# Reading a nanobody interface on a CheY-like response regulator

The target is a Candidatus Brocadiales response regulator, of the kind with a CheY-like receiver domain and a winged-helix DNA-binding domain. Its sequence here may cover just one domain: MNTILVVDDNTNICYMMKHYLEEMKYDVITSHSGMDALEKVKNLKPDVMLLDIVMTGMGGLEVLRRVRLFDKDIGIIMISGLLDNTFSKTAFENGADEYITKPFDLDHLHECILVDLIMRSKQ

The starting binder is a 117-residue nanobody (VHH): QLQLVESGGGLVQAGGSLRLSCTASGSELTMGWFRQGPGKEREFVAVILKNESRQYYVDSVKGRFTISRDNAKNTLYLQMNSLKSEDTAVYYCAALRYKNGEVQLYWGKGTRVTVSS

A model of the two together, with the target as the first chain:
């Protein structure tokens, strides 16, 4: 069973995404802050992280940068409100696998998760 | 069930090009290419989303290989340029299927690519 970490300081979004992904039979962990997300990546080693960019305190782009210093295997999908191309370019340059704008198609999100799982499989 | 048929492999000199094709018996599939070189484990090469909006590549082929698809024909392509001897491998078409919380890969029989110096 694959483990997904959902990171968003909006708890309603986390629980909505958790419910959706659990219906799809994933094991789901939630985090509501950047520092907690870093701890959970280190300790729980999730397979994919869904990471909101705009959060109070440590933002998602900084979480991305810090995770990639110690974990190159985790798949990372950035999630953002309607923003210009600057954020997506920065996300990809820092090692994100995908950048998805809100509102998003749940089937598209799931396809991105599947691709991350395959790309990061050690065979 | 789901059938994947590859073609386009062959012998080519270093620096040359080949185009691989894979026809699927199903539609609306996330599809990709893997390869297995002599004495090596099968490795990811490239994948393309169903709507063609994103393509992903292993670092060693970025800028040289291009994945594409024709959804009307259920056909996946891999354009391989600037081929190197380390690209020698059997290339496998793969399709992703999600079932019961598990990602499943369906494989073609493979098509051999040999790059000579």
């Amino acid at each position: 069973m694959n483990t997904i970490l959902v990171v968003d300081d909006n708890t309603n979004i986390c629980y909505m995404m958790k419910h959706y992904l659990e219906e799809m039979k994933y094991d789901v962990i939630t985090s509501h802050s950047g520092m907690d997300a870093l701890e959970k990546v280190k300790n729980l080693k999730p397979d994919v992280m869904l990471l909101d960019i705009v959060m109070t305190g440590m933002g998602g782009l900084e979480v991305l940068r810090r995770v990639r210093l110690f974990d190159k295997d985790i798949g990372i999908i950035m999630i953002s409100g309607l923003l210009d191309n600057t954020f997506s370019k920065t996300a990809f340059e820092n090692g994100a696998d995908e950048y998805i704008t809100k509102p998003f198609d749940l089937d598209h999100l799931h396809e991105c998760i599947l691709v991350d799982l395959i790309m990061r499989s050690k065979q | 069930q789901l059938q994947l048929v590859e073609s386009g492999g062959g012998l080519v000199q270093a620096g040359g090009s080949l185009r691989l094709s894979c026809t699927a018996s199903g539609s609306e599939l996330t599809m990709g290419w893997f390869r297995q070189g002599p004495g090596k484990e099968r490795e990811f090469v490239a994948v393309i989303l169903k709507n063609e909006s994103r393509q992903y590549y292993v670092d060693s082929v970025k800028g040289r290989f291009t994945i594409s698809r024709d959804n009307a024909k259920n056909t996946l392509y891999l354009q391989m340029n600037s081929l190197k001897s380390e690209d020698t491998a059997v290339y496998y078409c793969a399709a992703l299927r999600y079932k019961n919380g598990e990602v499943q890969l369906y494989w073609g029989k493979g098509t051999r690519v040999t790059v000579s110096s």

Numbering runs sequentially along each chain, with no antibody scheme applied. All the complexes are modelled, and every binding outcome is a prediction drawn from them, not a measurement.

The site centres on the target's C-terminal helix, which presents Glu111 and a hydrophobic strip of Leu114, Val115, Ile118 and Met119. Target Asp97 and Glu98 form one flank, and Met24, Lys25 and Tyr26 the other. Each variant is built on the current lead and compared with it, beginning with the starting binder.

## The helix and its flanks

Were the binder to take on S53G, the predicted result would be a large loss of binding. Binder Ser53 only grazes target His108, yet the glycine variant cannot be placed reliably on the target. So slight a contact does not explain the drop. Glycine may loosen the binder loop carrying Lys50 and Arg54, which engage target Glu111 and Glu98 respectively.

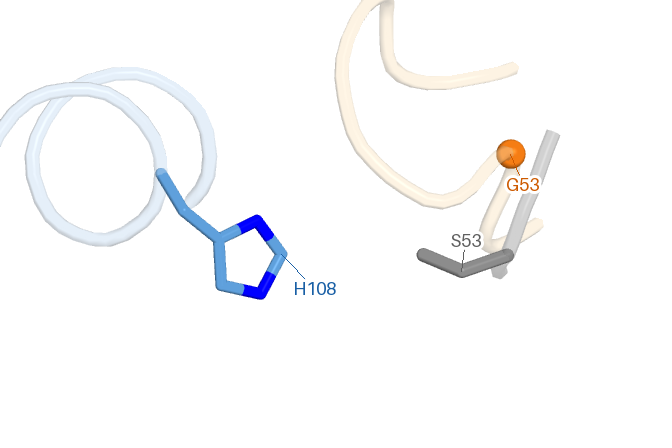
S53G overlaid on the earlier pose near target His108, with the old side chain in gray, the new residue in orange and target residues in blue. Here and below, any dashes link polar atoms that lie close in one sampled model; the text follows the consensus of the predictions, so the two can differ.

If the binder undergoes L105F, its complex with the target is expected to form about as readily. Leucine and phenylalanine both rest against target Ile118. Elsewhere, binder Tyr98 loses its hydrogen bond to the target Met24 backbone, and binder Val103 leaves target Leu114. The ring finds no new partner here, and the mutation is not kept.

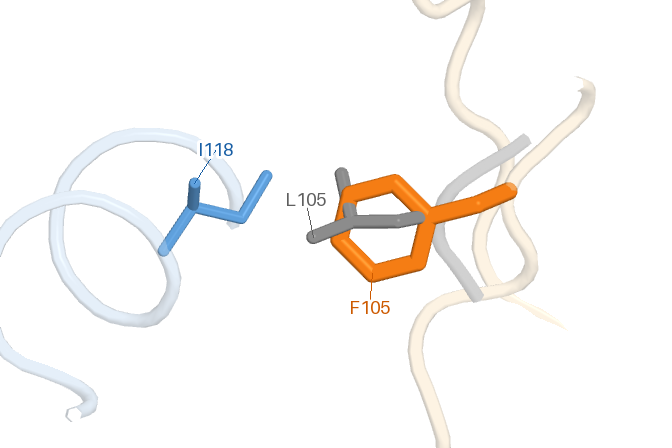
L105F beside target Ile118.

For Y56V, the computed verdict is a large loss. Binder Tyr56 hydrogen-bonds to the backbone of target Asp97 and lies against Val115 and Met119, bridging the flank and the hydrophobic strip. With valine, no dependable binding mode emerges, plausibly because it has neither the reach nor the hydroxyl.

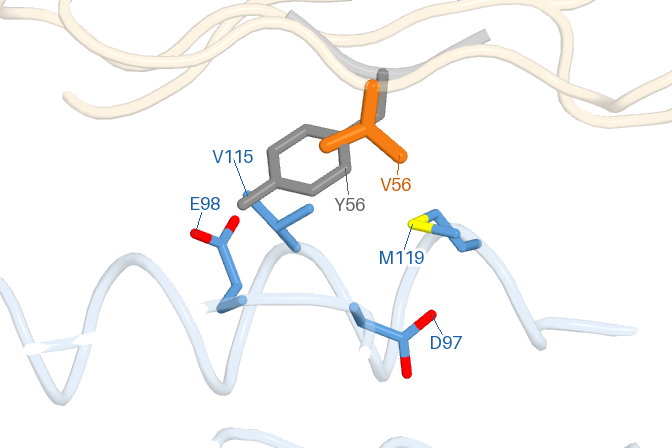
Y56V with target Asp97, Glu98, Val115 and Met119.

Against the target, the Y98V/V103F/L105Y variant is predicted to perform worse than the current lead. Binder Tyr98 normally hydrogen-bonds to the target Met24 backbone and contacts Met24, Tyr26, His110 and Leu114. Binder Val103 covers target Leu114 and Ile118, sharing the latter with binder Leu105. Shrinking the first side chain while enlarging the others leaves the pose uncertain, and the blame cannot be divided.

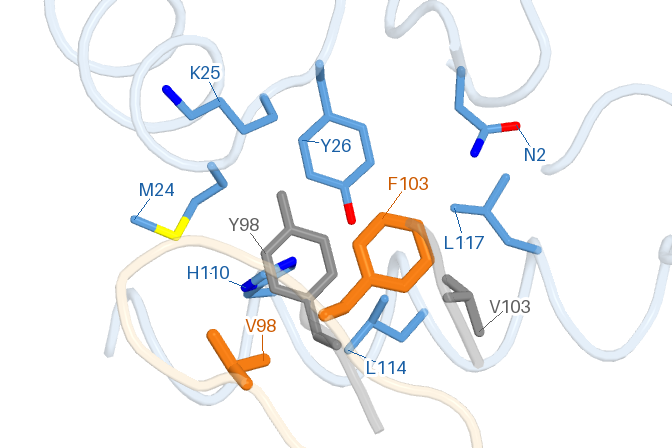
Y98V/V103F with target residues including Met24, Tyr26, His110 and Leu114.

For L49R, the model expects binding to fall. Binder Leu49 leans on target Glu111, so a positive charge might look attractive, but the arginine variant has no well-defined placement. The position borders the hydrophobic strip, and partly burying a charge there may cost more than pairing with glutamate returns.

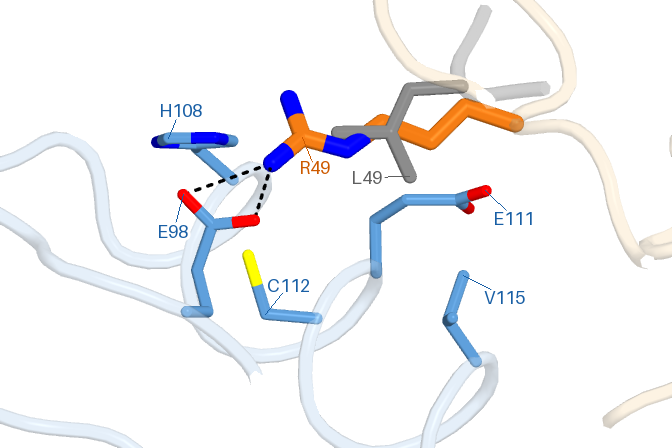
L49R among target Glu98, His108, Glu111, Cys112 and Val115.

Were the binder to take on Y56L, the expected result would be weaker binding. Leucine is hydrophobic enough in principle for target Val115 and Met119, but cannot replace the hydrogen bond to Asp97, and the complex is not convincingly placed. The penalty is milder than with valine, which suggests that reach matters here.

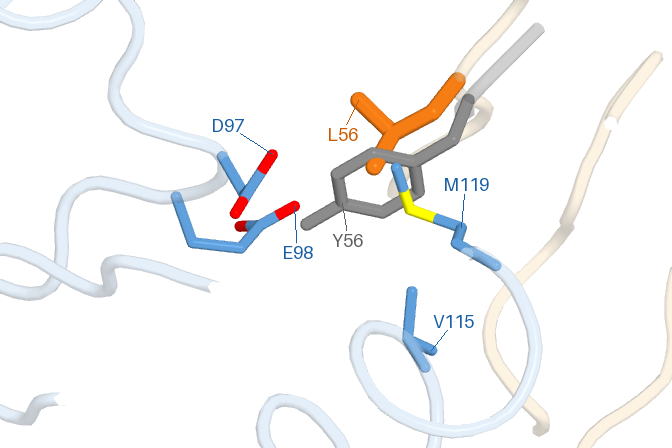
Y56L with target Asp97, Glu98, Val115 and Met119.

## The CDR3 loop and the hydrophobic strip

If the binder undergoes L96I/N100L/G101S, its complex is predicted to form more readily. Binder Ile96 keeps the leucine's contacts with target Leu114 and Ile118. Binder Leu100 has no consistent partner, where the asparagine skimmed target Lys25. Binder Ser101 settles against target Lys25, where the glycine only brushed Met24 and Lys25.

The firmer contact or a less flexible loop could account for the gain, but the mutations arrive together and none can claim it alone. All three are carried forward as the current lead.

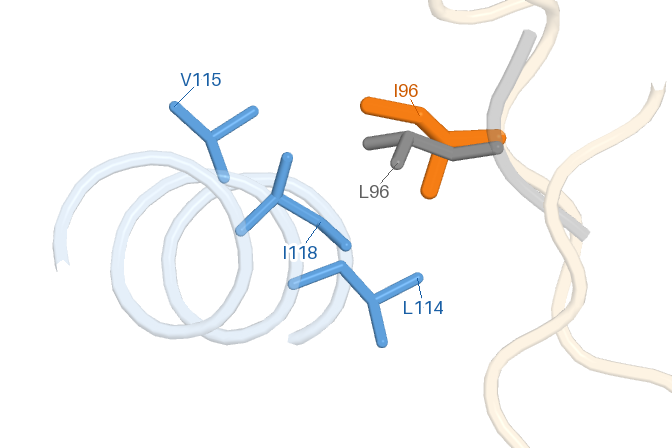
L96I against target Leu114, Val115 and Ile118.

The computed verdict on L49I/Y56F/L105Y is a large loss. The original side chains meet target Glu111 (binder Leu49), Asp97, Val115 and Met119 (binder Tyr56), and Ile118 (binder Leu105). The variant gives no trustworthy pose to compare. Phenylalanine lacks the hydroxyl, as valine and leucine do, so the missing hydrogen bond is a reasonable suspect, though either companion mutation could contribute.

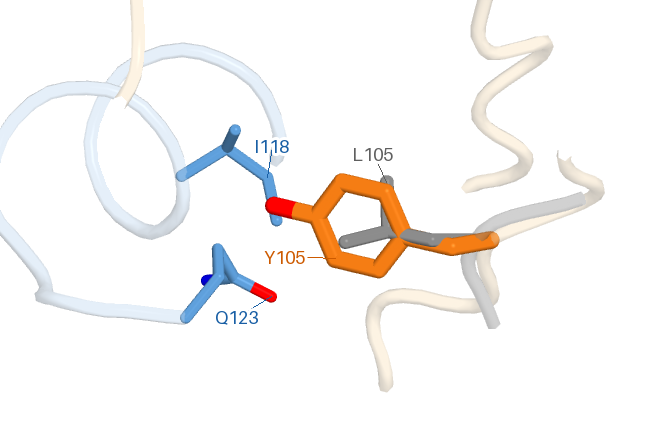
L105Y overlaid on the earlier pose, with target Ile118 and Gln123.

Against the target, Y98V alone is predicted to perform far worse than the current lead. Binder Tyr98 spans from target Met24 and Tyr26 to His110 and Leu114, and with valine the model cannot settle on an arrangement. A short, branched side chain probably cannot bridge that gap, and it offers no hydrogen bond to the Met24 backbone.

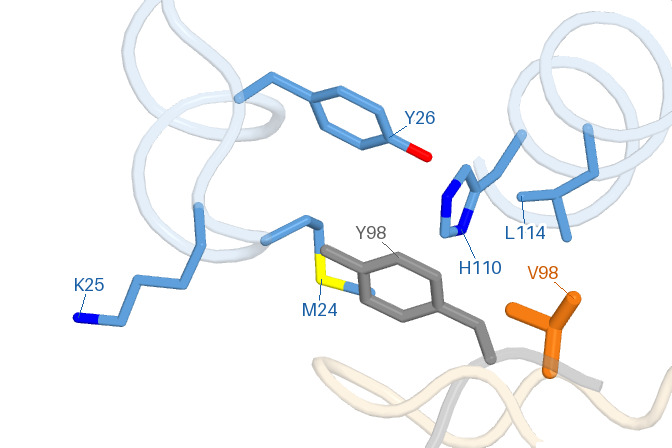
Y98V overlaid on the earlier pose, with target Met24, Lys25, Tyr26, His110 and Leu114.

## Around target Glu111

For T30Y, the model expects binding to fall sharply. Binder Thr30 sits against target Glu111 and hydrogen-bonds to it, whereas the tyrosine variant has no reliable docking position. Both residues carry a hydroxyl, but tyrosine holds it much farther from the backbone. It likely overshoots the glutamate and crowds the helix.

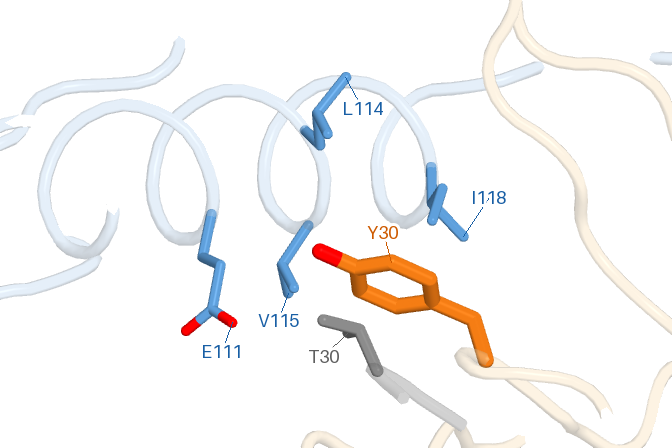
T30Y facing target Glu111, Leu114, Val115 and Ile118.

Were the binder to take on K50N, the predicted result would be a loss of binding. The backbone hydrogen bond to target Glu111 survives, but asparagine no longer lies against that residue as lysine does. Binder Tyr98 also loses its hydrogen bond and packing with target Met24, and its contact with His110. A long, positive side chain seems better suited to this acidic spot, and may help seat the rest of the binder.

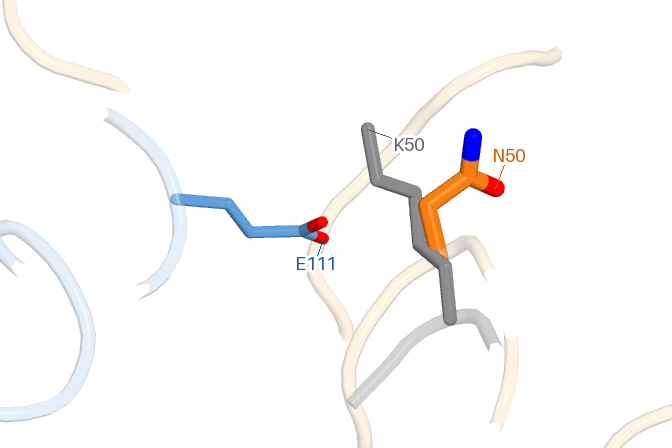
K50N next to target Glu111.

If the binder undergoes L49Y/Y98I/L105K, its complex is expected to form about as readily, although the pose shifts. Binder Tyr49 reaches target His108, Cys112 and Val115 as well as Glu111. Binder Ile98 gives up the target's Met24 flank and sits on Asp107, Glu111 and Leu114, while binder Lys105 leaves target Ile118 and only just reaches Gln123.

Elsewhere, binder Phe44 gains contact with target Ile118 as binder Ile96 loses it, and binder Ser101 moves from target Lys25 to Met24. The gains and losses may simply cancel. The current lead stays as it is.

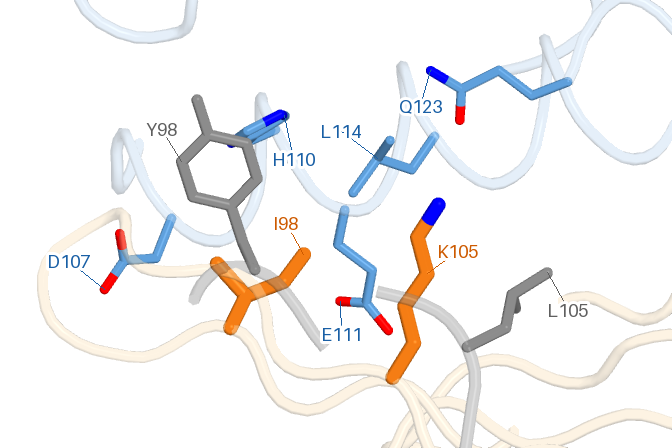
Y98I/L105K with the old binder overlaid on the new pose, showing target Asp107, His110, Glu111, Leu114 and Gln123.

## CDR3 and the target's chain termini

For L105F on the current lead, the computed verdict is a gain. Binder Phe105 now lies against target Gln123 in place of Ile118, and binder Phe44 picks up Ile118. Binder Tyr98 lets go of target Met24 and His110, gaining a hydrogen bond to Asn2 and a contact with Leu117.

The same mutation is neutral in the starting binder, so its benefit depends on the L96I/N100L/G101S background, perhaps because that loop presents the ring differently. Phe105 joins the current lead.

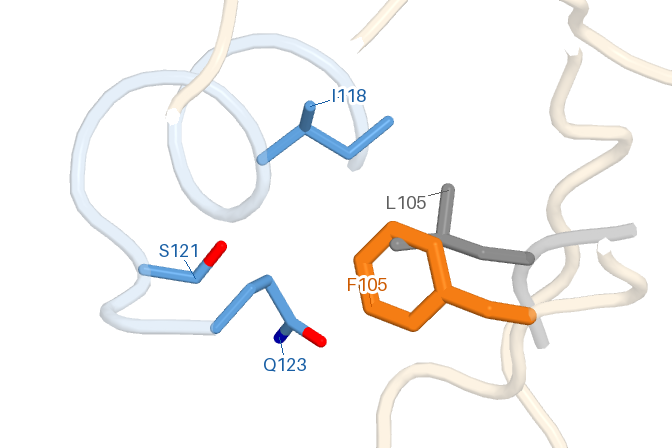
L105F with target Ile118, Ser121 and Gln123.

Against the target, the K50R/Y98V/L100N variant is predicted to perform far worse than the current lead. In a shifted pose, binder Arg50 trades the backbone hydrogen bond to target Glu111 for a salt bridge. Binder Asn100, at a previously unengaged position, makes a backbone hydrogen bond to target Asp107, as does binder Ser101, which also meets target Met24.

However, binder Val98 abandons target Asn2, Tyr26 and Leu117 for Asp107, His110 and Glu111. Binder Ile96 and Val103 also lose target Leu114 and Leu117 respectively. The new polar contacts apparently do not repay the lost packing, though this variant cannot single out a mutation.

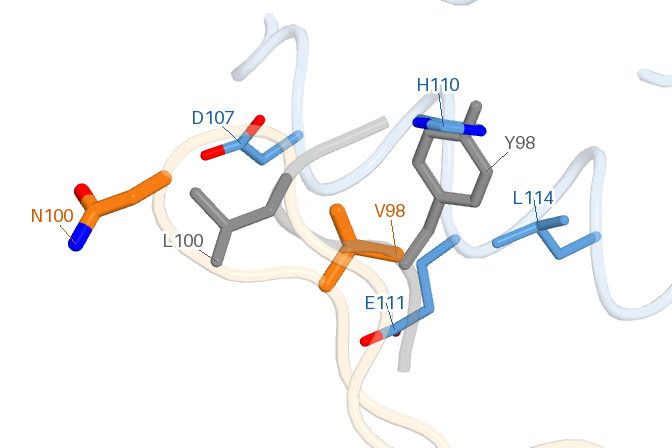
Y98V/L100N with the old binder overlaid on the new pose, showing target Asp107, His110, Glu111 and Leu114.

For Y98V alone on this lead, the model expects binding to fall steeply. The tyrosine's hydrogen bond to target Asn2 and its packing with Asn2, Tyr26 and Leu117 give way to a contact with His110. Binder Ile96 loses target Leu114, and binder Phe34 loses target Gln123. Valine is thus sufficient for a large predicted loss in two backgrounds, and could explain much of the preceding result.

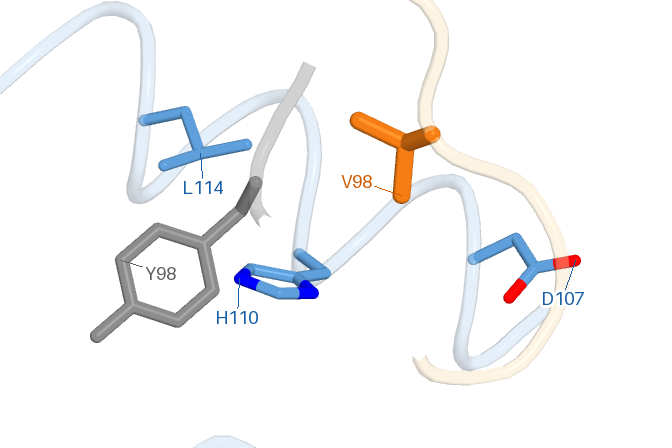
Y98V with the old binder overlaid on the new pose, showing target Asp107, His110 and Leu114.

Were the binder to take on R97E, the predicted result would be an improvement in binding. Arginine and glutamate both make only glancing contact with target Leu114, so direct contacts do not explain it. Nearby, binder Tyr98 gains a hydrogen bond to the target Asn2 backbone and a contact with Lys25, and binder Phe105 adds target Ser121. The charge reversal may adjust how the loop sits. The mutation is kept.

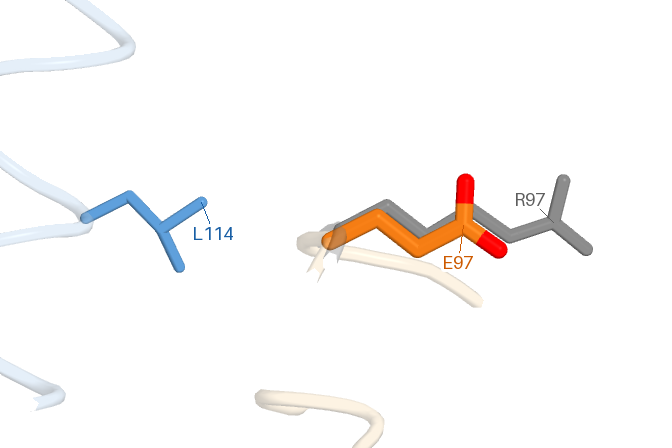
R97E near target Leu114.

## What the target wants from a binder

The best design overall carries L96I/R97E/N100L/G101S/L105F and is predicted to bind far better than the start, with a confidently modelled interface. Its sequence is: QLQLVESGGGLVQAGGSLRLSCTASGSELTMGWFRQGPGKEREFVAVILKNESRQYYVDSVKGRFTISRDNAKNTLYLQMNSLKSEDTAVYYCAAIEYKLSEVQFYWGKGTRVTVSS

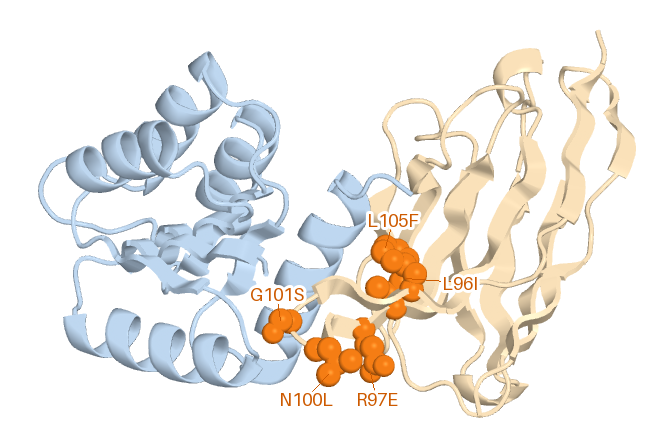
The whole final complex, with the target in pale blue, the binder in pale orange and side chains that differ from the start as orange spheres.

The predictions favor hydrophobic cover for the target helix from Leu114 to Met119, supplied by binder Phe34, Phe44, Val47, Ile96 and Val103, with a tyrosine on each flank. In the final model, binder Tyr56 lies on target Val115 and Met119 and hydrogen-bonds to Glu98, which also forms a salt bridge with binder Arg54. Binder Tyr98 lies on target Tyr26 and Leu117 and hydrogen-bonds to the backbones of Asn2 and Lys25.

Around target Glu111, they favor a small hydroxyl residue at binder position 30, an uncharged packing residue at 49 and lysine over asparagine at 50. In CDR3, they favor Ile96, Leu100 and Ser101 as a set and, on that background, Phe105 against the target's tail and glutamate at 97.

They disfavor valine at binder position 98, valine or leucine at 56, tyrosine at 30, arginine at 49 and glycine at 53. Replacing binder Tyr98 breaks even only with isoleucine, alongside other mutations and in a shifted pose, so keeping both flanking tyrosines is the best-supported choice.